# Substitutions in a minibinder against NapD

The target was the periplasmic nitrate reductase chaperone NapD from Verrucomicrobiaceae.

Target sequence (possibly one domain of the protein): MPISGLVITLAEDCRLAQEAVTALAARPEIMMGARQQRWLPVAVDGRDQTHSREVHDWIGLQPGVTFVDVTSVSFEIDSPLSAEVGHT

Starting minibinder: MSEKKDEEEFSEEMERFKREFKKEFMKELEKEARKGGKGLTRRELFQILIILFLSLKIEFARRKGFDPDSEEFRIVRRLFREAFREFFREFFQ

Backbone model:
């Protein structure tokens, strides 16, 4: 399950920007950091790479989003304990 | 043109950024440990690390006066990706 980090550029139109923030906040896959001016830091926790790409594309389709900068490496980070517990 | 000098300035600020990020991330880890670590998984810690890193990248861009709509923010993208890979390797390898 990949995790990606994005820097979102919000529109200058305050209404559109707020609508984008509200829309992103409604998605359980998305963790938002503190907005600074028109920049919004976001982490996306996707089911798989296809789902992550779909979320990234959906973000870019929001009218209040003018640019999506995918910065971080996207890959799954699992606990080793979940792999071996109770199998034998 | 002073392109080479600008690259040297970015490199110095990038090293400051790396030190500052390490300090802030360790503070967040200690704060979470003091709260009793209620259900934070490795994935949740990684999300926090990503958000912190991106927030500091934004602060760097803001201090440099980069325009959100400009190509200037993208010029430093490679440097931040390299820095992120270094931090990921340090904390999650």
């Amino acid at each position: 399950m990949p995790i990606s980090g994005l820097v979102i550029t919000l529109a200058e139109d305050c209404r559109l920007a707020q609508e984008a923030v509200t829309a992103l906040a409604a998605r359980p896959e998305i963790m938002m950091g503190a907005r600074q001016q028109r920049w919004l830091p976001v982490a996306v926790d996707g089911r798989d790479q296809t789902h992550s790409r779909e979320v990234h594309d959906w973000i870019g389709l929001q009218p209040g989003v003018t640019f999506v900068d995918v910065t971080s490496v996207s890959f799954e980070i699992d606990s080793p304990l979940s792999a071996e517990v109770g199998h034998t | 043109m002073s392109e080479k000098k600008d690259e040297e300035e970015f490199s110095e600020e990038m090293e400051r950024f790396k030190r500052e990020f390490k300090k802030e991330f360790m503070k967040e880890l200690e704060k979470e440990a003091r709260k009793g670590g209620k259900g934070l998984t490795r994935r949740e810690l990684f999300q926090i690390l990503i958000i912190l890193f991106l927030s500091l990248k934004i602060e760097f861009a803001r201090r440099k006066g980069f325009d959100p709509d400009s190509e200037e923010f993208r010029i430093v993208r490679r440097l931040f990706r390299e820095a992120f890979r270094e931090f990921f390797r340090e904390f999650f390898q």

All structures and binding effects described here were computed, not measured in experiments.

## Trial 1: R42K

R42K, in helix 2 of the binder, was predicted to be neutral. Arginine rested against target I77, and lysine did the same while keeping the positive charge, so the two appeared interchangeable. The starting design remained the parent, the best design so far, on which the next substitution was made.

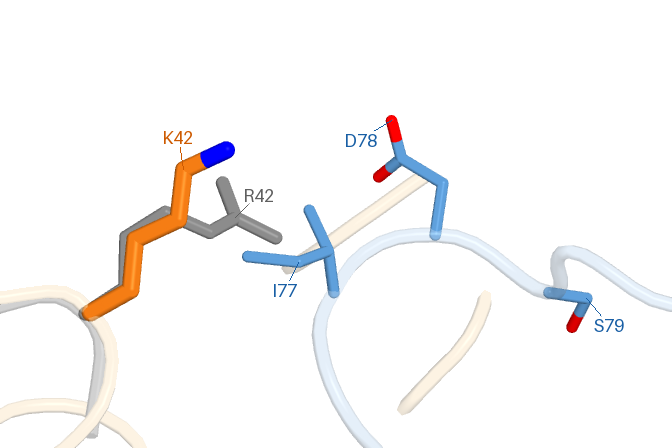
R42K beside target I77, D78 and S79, with the old side chain in gray, the new one in orange and target residues in blue. Dashes in these pictures mark polar contacts in a single prediction; the text goes by what most predictions agree on, which may be fewer bonds.

## Trial 2: Q47K

With Q47K in helix 2, predicted affinity increased. Glutamine lay against target I3 and M31. Lysine kept those contacts, reached target A43 and D45, and formed a salt bridge with D45. It probably suited the site because its hydrocarbon stem could cover nonpolar residues while its charged tip met an acid. This design became the parent.

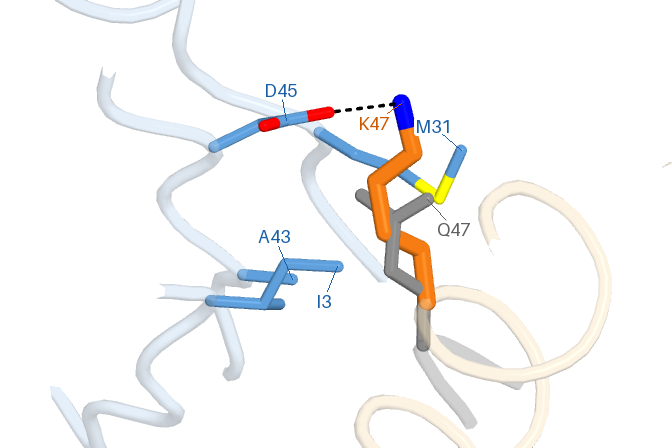
Q47K with target I3, M31, A43 and D45.

## Trial 3: I51V

The modelled interface deteriorated with I51V, also in helix 2. Isoleucine touched target M31, G33, V42 and A43, whereas valine, one carbon smaller, no longer reached G33. Binder L54 and K57 also lost their hold on target T71, although binder F46 picked up target F75. The extra length of isoleucine seemed useful for filling this nonpolar patch, and I51 was kept.

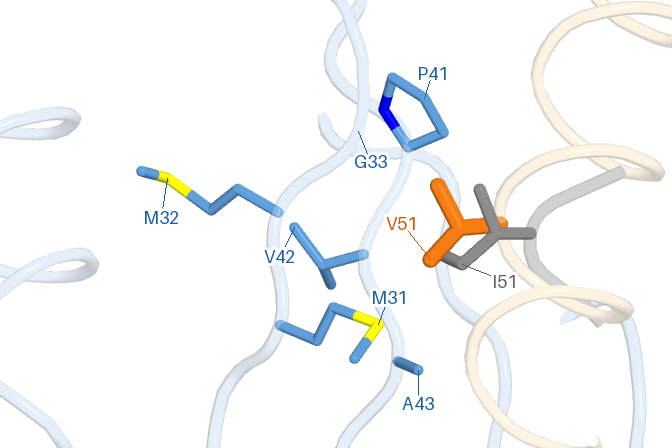
I51V among target M31, G33, V42 and A43.

## Trial 4: E3P

E3P, near the beginning of helix 1, was predicted to be neutral. Neither glutamate nor proline made lasting contact with the target, and a new contact between binder R42 and target P80 brought no evident benefit. Proline disrupts the middle of a helix but is often tolerated in the first turn, which may explain the result. The parent was unchanged.

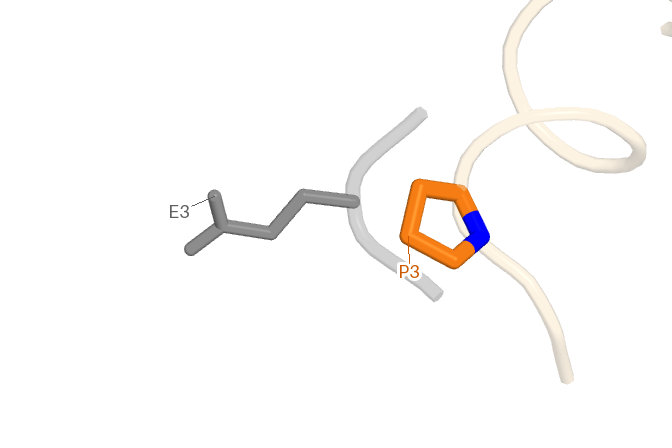
E3P, with the old binder laid onto the new pose and no target residue near enough to be drawn.

## Trial 5: K57I

The predicted effect of K57I in helix 2 was negative. Lysine formed a salt bridge with target D69 and a hydrogen bond with target T71. Isoleucine could make neither and only grazed T71. Elsewhere, binder L54 lost target V7, and the binder's own D69 lost its salt bridge to target R38. The site apparently needed a long side chain with a polar tip, and K57 stayed.

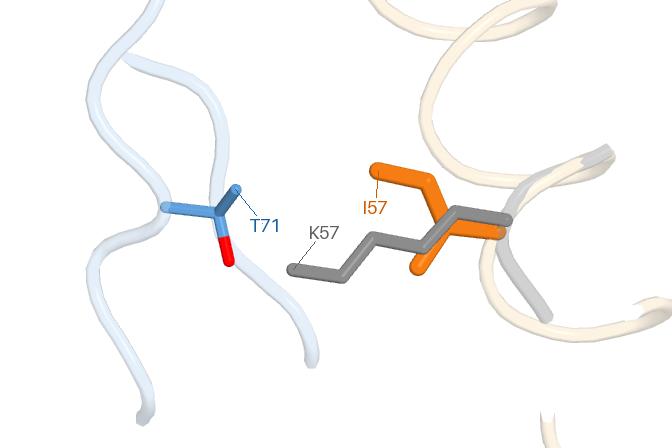
K57I near target T71, with the old binder laid onto the new pose.

## Trial 6: F46K

F46K, in helix 2, was predicted to be deleterious. In the parent, phenylalanine lay against target I3 and S74. Lysine kept I3 and formed a salt bridge with target E76, but left S74, while binder A61 and D69 lost target W39 and R38, respectively. The new charge pair probably could not replace the broad nonpolar face of the ring. The substitution was dropped.

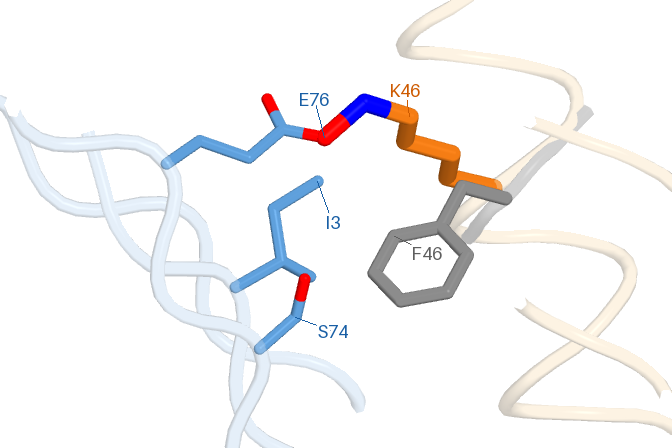
F46K with target I3, S74 and E76.

## Trial 7: R42M

Predicted affinity decreased with R42M. In the current parent, this helix 2 arginine only brushed target E76, D78 and S79, and methionine had no persistent partner at all. Binder F46 also shifted from target S74 to F75. Because lysine had been tolerated, a positive charge near this acidic stretch may have helped even without a salt bridge. R42 was retained.

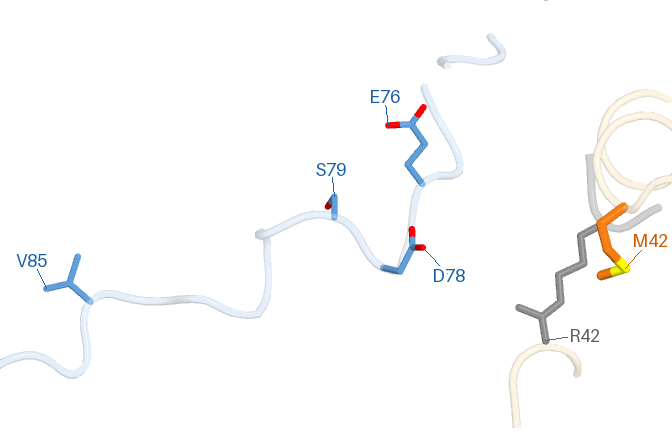
R42M near target E76, D78 and S79.

## Trial 8: L54I

L54I, in the middle of helix 2, had a negative predicted effect. Leucine sat against target G5, L6, V7, P41 and T71, while isoleucine reached only G5, L6 and P41. The two are equal in size, so shape was the likely cause: isoleucine branches closer to the backbone and spreads its bulk differently. The parent kept L54.

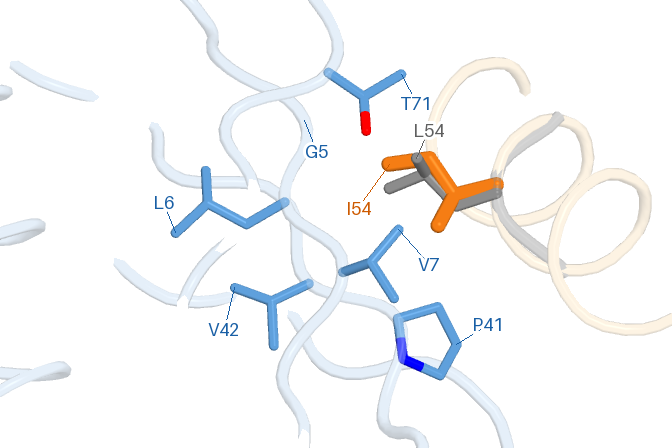
L54I among target G5, L6, V7, P41 and T71.

## Trial 9: L54A

L54A was likewise predicted to be deleterious. Of leucine's partners on the target, alanine retained only P41. The hydrogen bonds from binder S55 to target Q36 and from binder K57 to target T71 disappeared too. Together with L54I, this suggested that the site required both the bulk and the shape of leucine. The substitution was discarded.

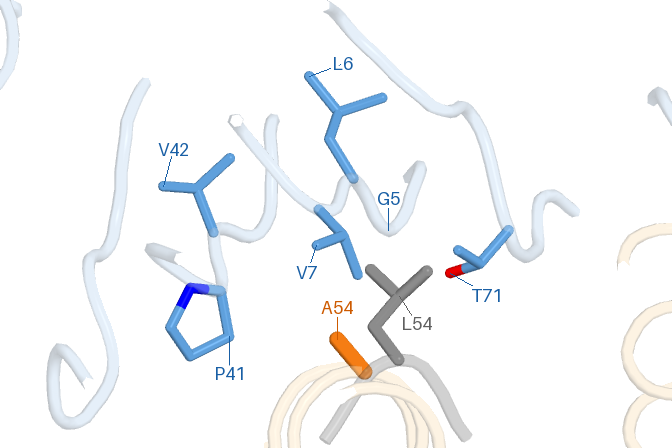
L54A with target G5, L6, V7, P41 and T71.

## Trial 10: I58E

With I58E in helix 2, the modelled interface deteriorated sharply. Isoleucine had nestled among target V7, Q36, W39 and P41. The glutamate variant could not be placed reliably on the target, so its contacts could not be interpreted. A plausible cause was the cost of burying a charge in a largely hydrophobic pocket with no positive partner. I58 remained.

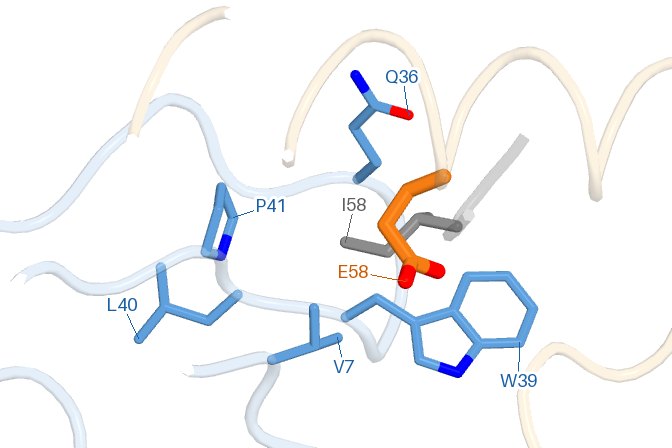
I58E with target V7, Q36, W39, L40 and P41.

## Trial 11: F53H

Predicted affinity fell with F53H in helix 2. Phenylalanine made only glancing contact with target T71, and histidine made none that lasted. Binder K57 lost its hydrogen bond to T71, and binder F73 left target W39. So light a direct contact hardly explained the outcome, but the larger, less polar ring may have supported neighboring side chains. The parent stood.

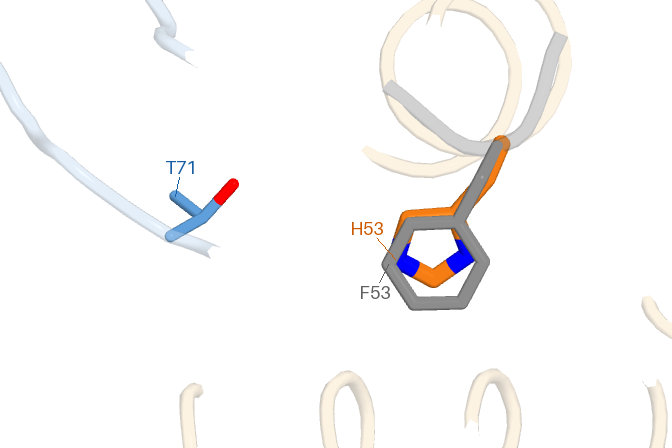
F53H near target T71.

## Trial 12: R42F

The predicted effect of R42F was negative. Phenylalanine settled against target I77, replacing arginine's faint contacts with target E76, D78 and S79, while binder D69 and F73 lost target R38 and W39, respectively. Both uncharged replacements had now fared worse whereas lysine had not, which suggested that charge mattered more here than nonpolar contact. R42 was again kept.

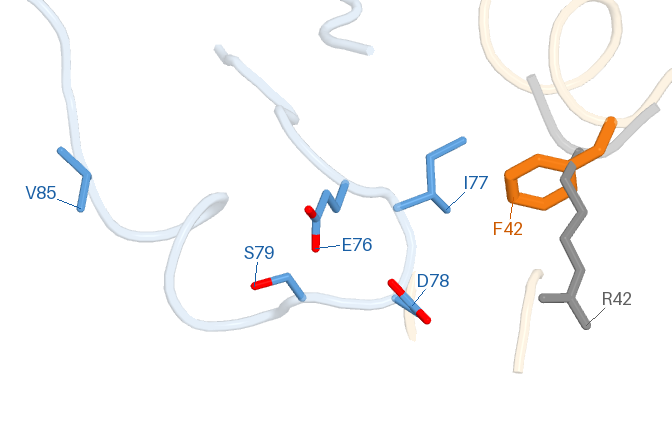
R42F beside target E76, I77, D78 and S79.

## Trial 13: I50Q

I50Q, in helix 2, was predicted to be deleterious. Isoleucine leaned on target I3, whereas glutamine gave up that contact for a hydrogen bond to target S72. Binder S55 also lost its hydrogen bond to target Q36. An amide bonds readily with water, so its new partner probably offered too little to repay the lost hydrophobic contact. The substitution was not carried forward.

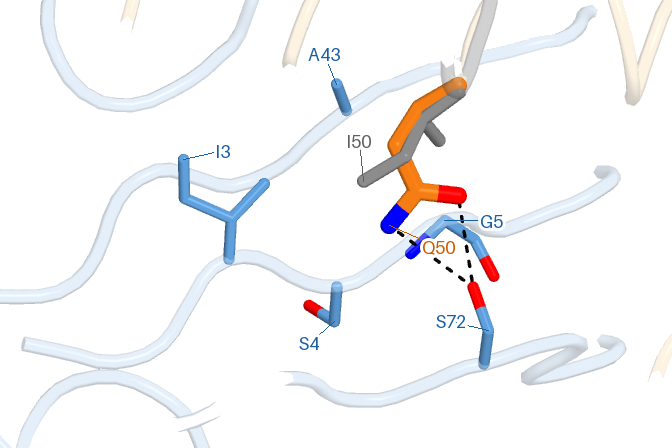
I50Q with target I3, S4, G5, A43 and S72.

## Trial 14: K57V

The modelled interface deteriorated with K57V. Lysine's salt bridge to target D69 and hydrogen bond to target T71 both vanished, and valine found no lasting partner. Binder F46 and F84 also lost target S74 and S72, respectively. As with isoleucine, a short, branched, nonpolar side chain seemed unable to serve this polar site, and the parent kept K57.

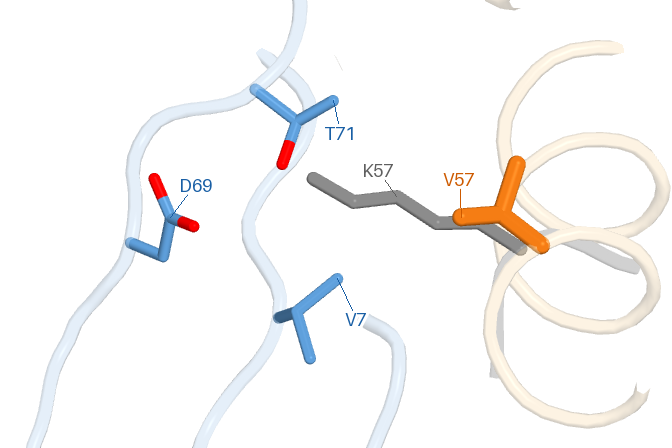
K57V near target V7, D69 and T71.

## Trial 15: R81M

R81M, in helix 3, lowered predicted affinity. Arginine donated a hydrogen bond to the backbone of target V70, while methionine instead lay against target T71 and S72. Binder R77 took over the bond to V70, but binder F84 lost S72 and binder F46 moved from target S74 to F75. With gains and losses so mixed, the contacts gave no clear explanation. R81 stayed.

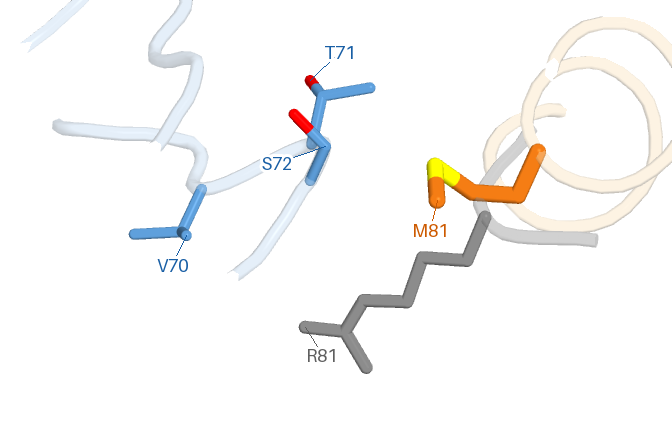
R81M with target V70, T71 and S72.

## Trial 16: F53L

F53L was predicted to be deleterious. Leucine lost phenylalanine's light touch on target T71, and neighboring binder L54 lost T71 as well. Since both polar histidine and nonpolar leucine fell short, hydrophobicity alone seemed insufficient. In each variant a neighbor came away from T71, consistent with an indirect, supporting role for the phenyl ring. F53 was retained.

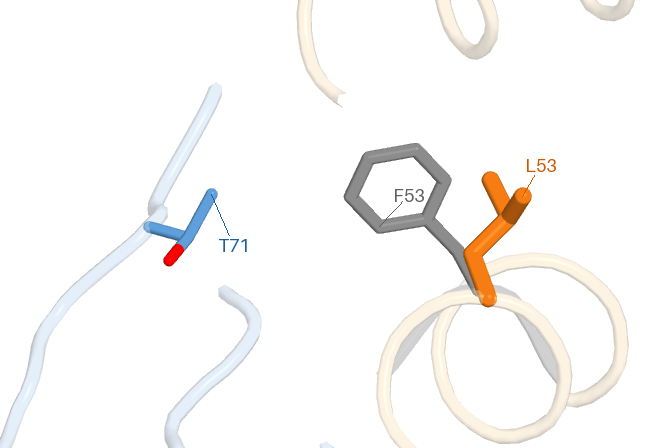
F53L near target T71.

## Trial 17: A61L

A61L, toward the end of helix 2, was predicted to be beneficial. Alanine already touched target W39, and leucine kept the same partner, while binder K57 gained a contact with target V7. The larger nonpolar side chain probably covered more of the tryptophan ring than a methyl group could. This design became the parent.

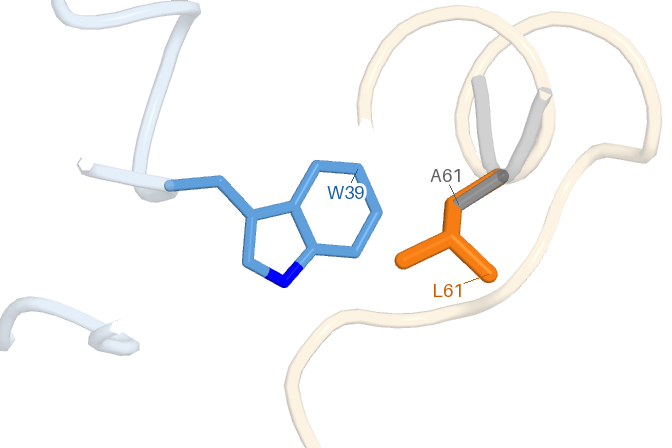
A61L against target W39.

## The final design

The best design overall carried Q47K+A61L. Its interface was modelled with confidence, and its predicted affinity was far higher than that of the starting design.

Final sequence: MSEKKDEEEFSEEMERFKREFKKEFMKELEKEARKGGKGLTRRELFKILIILFLSLKIEFLRRKGFDPDSEEFRIVRRLFREAFREFFREFFQ

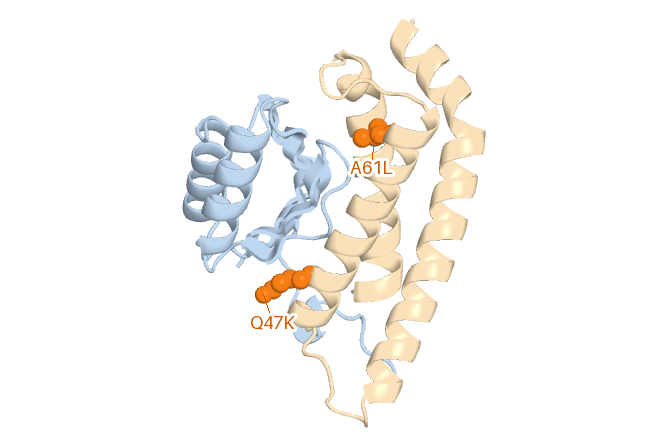
The whole final complex, with the target in pale blue, the binder in pale orange and the side chains that differ from the start as orange spheres.

## What the predictions favor against NapD

The predictions favored a nonpolar stripe along binder helix 2, laid across the target's strands. Binder F46 and I50 covered target I3, I51 filled the patch around target M31 and V42, and L54 and I58 met the surface around target V7 and P41. Fit mattered, as even I51V and L54I were unfavorable. Leucine was preferred to alanine at binder position 61, against target W39, and phenylalanine was preferred at position 53 despite little direct contact.

Around this stripe, the models favored long, positively charged side chains on the binder: lysine at 47 for target D45, lysine at 57 for target D69 and T71, and arginine or lysine at 42 near the acidic stretch around target I77. Arginine was also preferred to methionine at binder position 81. Binder R43, R62, R77, F84 and F88 contributed contacts but were never varied, so their preferences remained unknown.

The predictions argued against shrinking the central hydrophobic residues, trading them for an isolated hydrogen bond or salt bridge, and removing the positive charges at the edges. Above all, they disfavored an acidic side chain at binder position 58, in the pocket beside target V7, W39 and P41.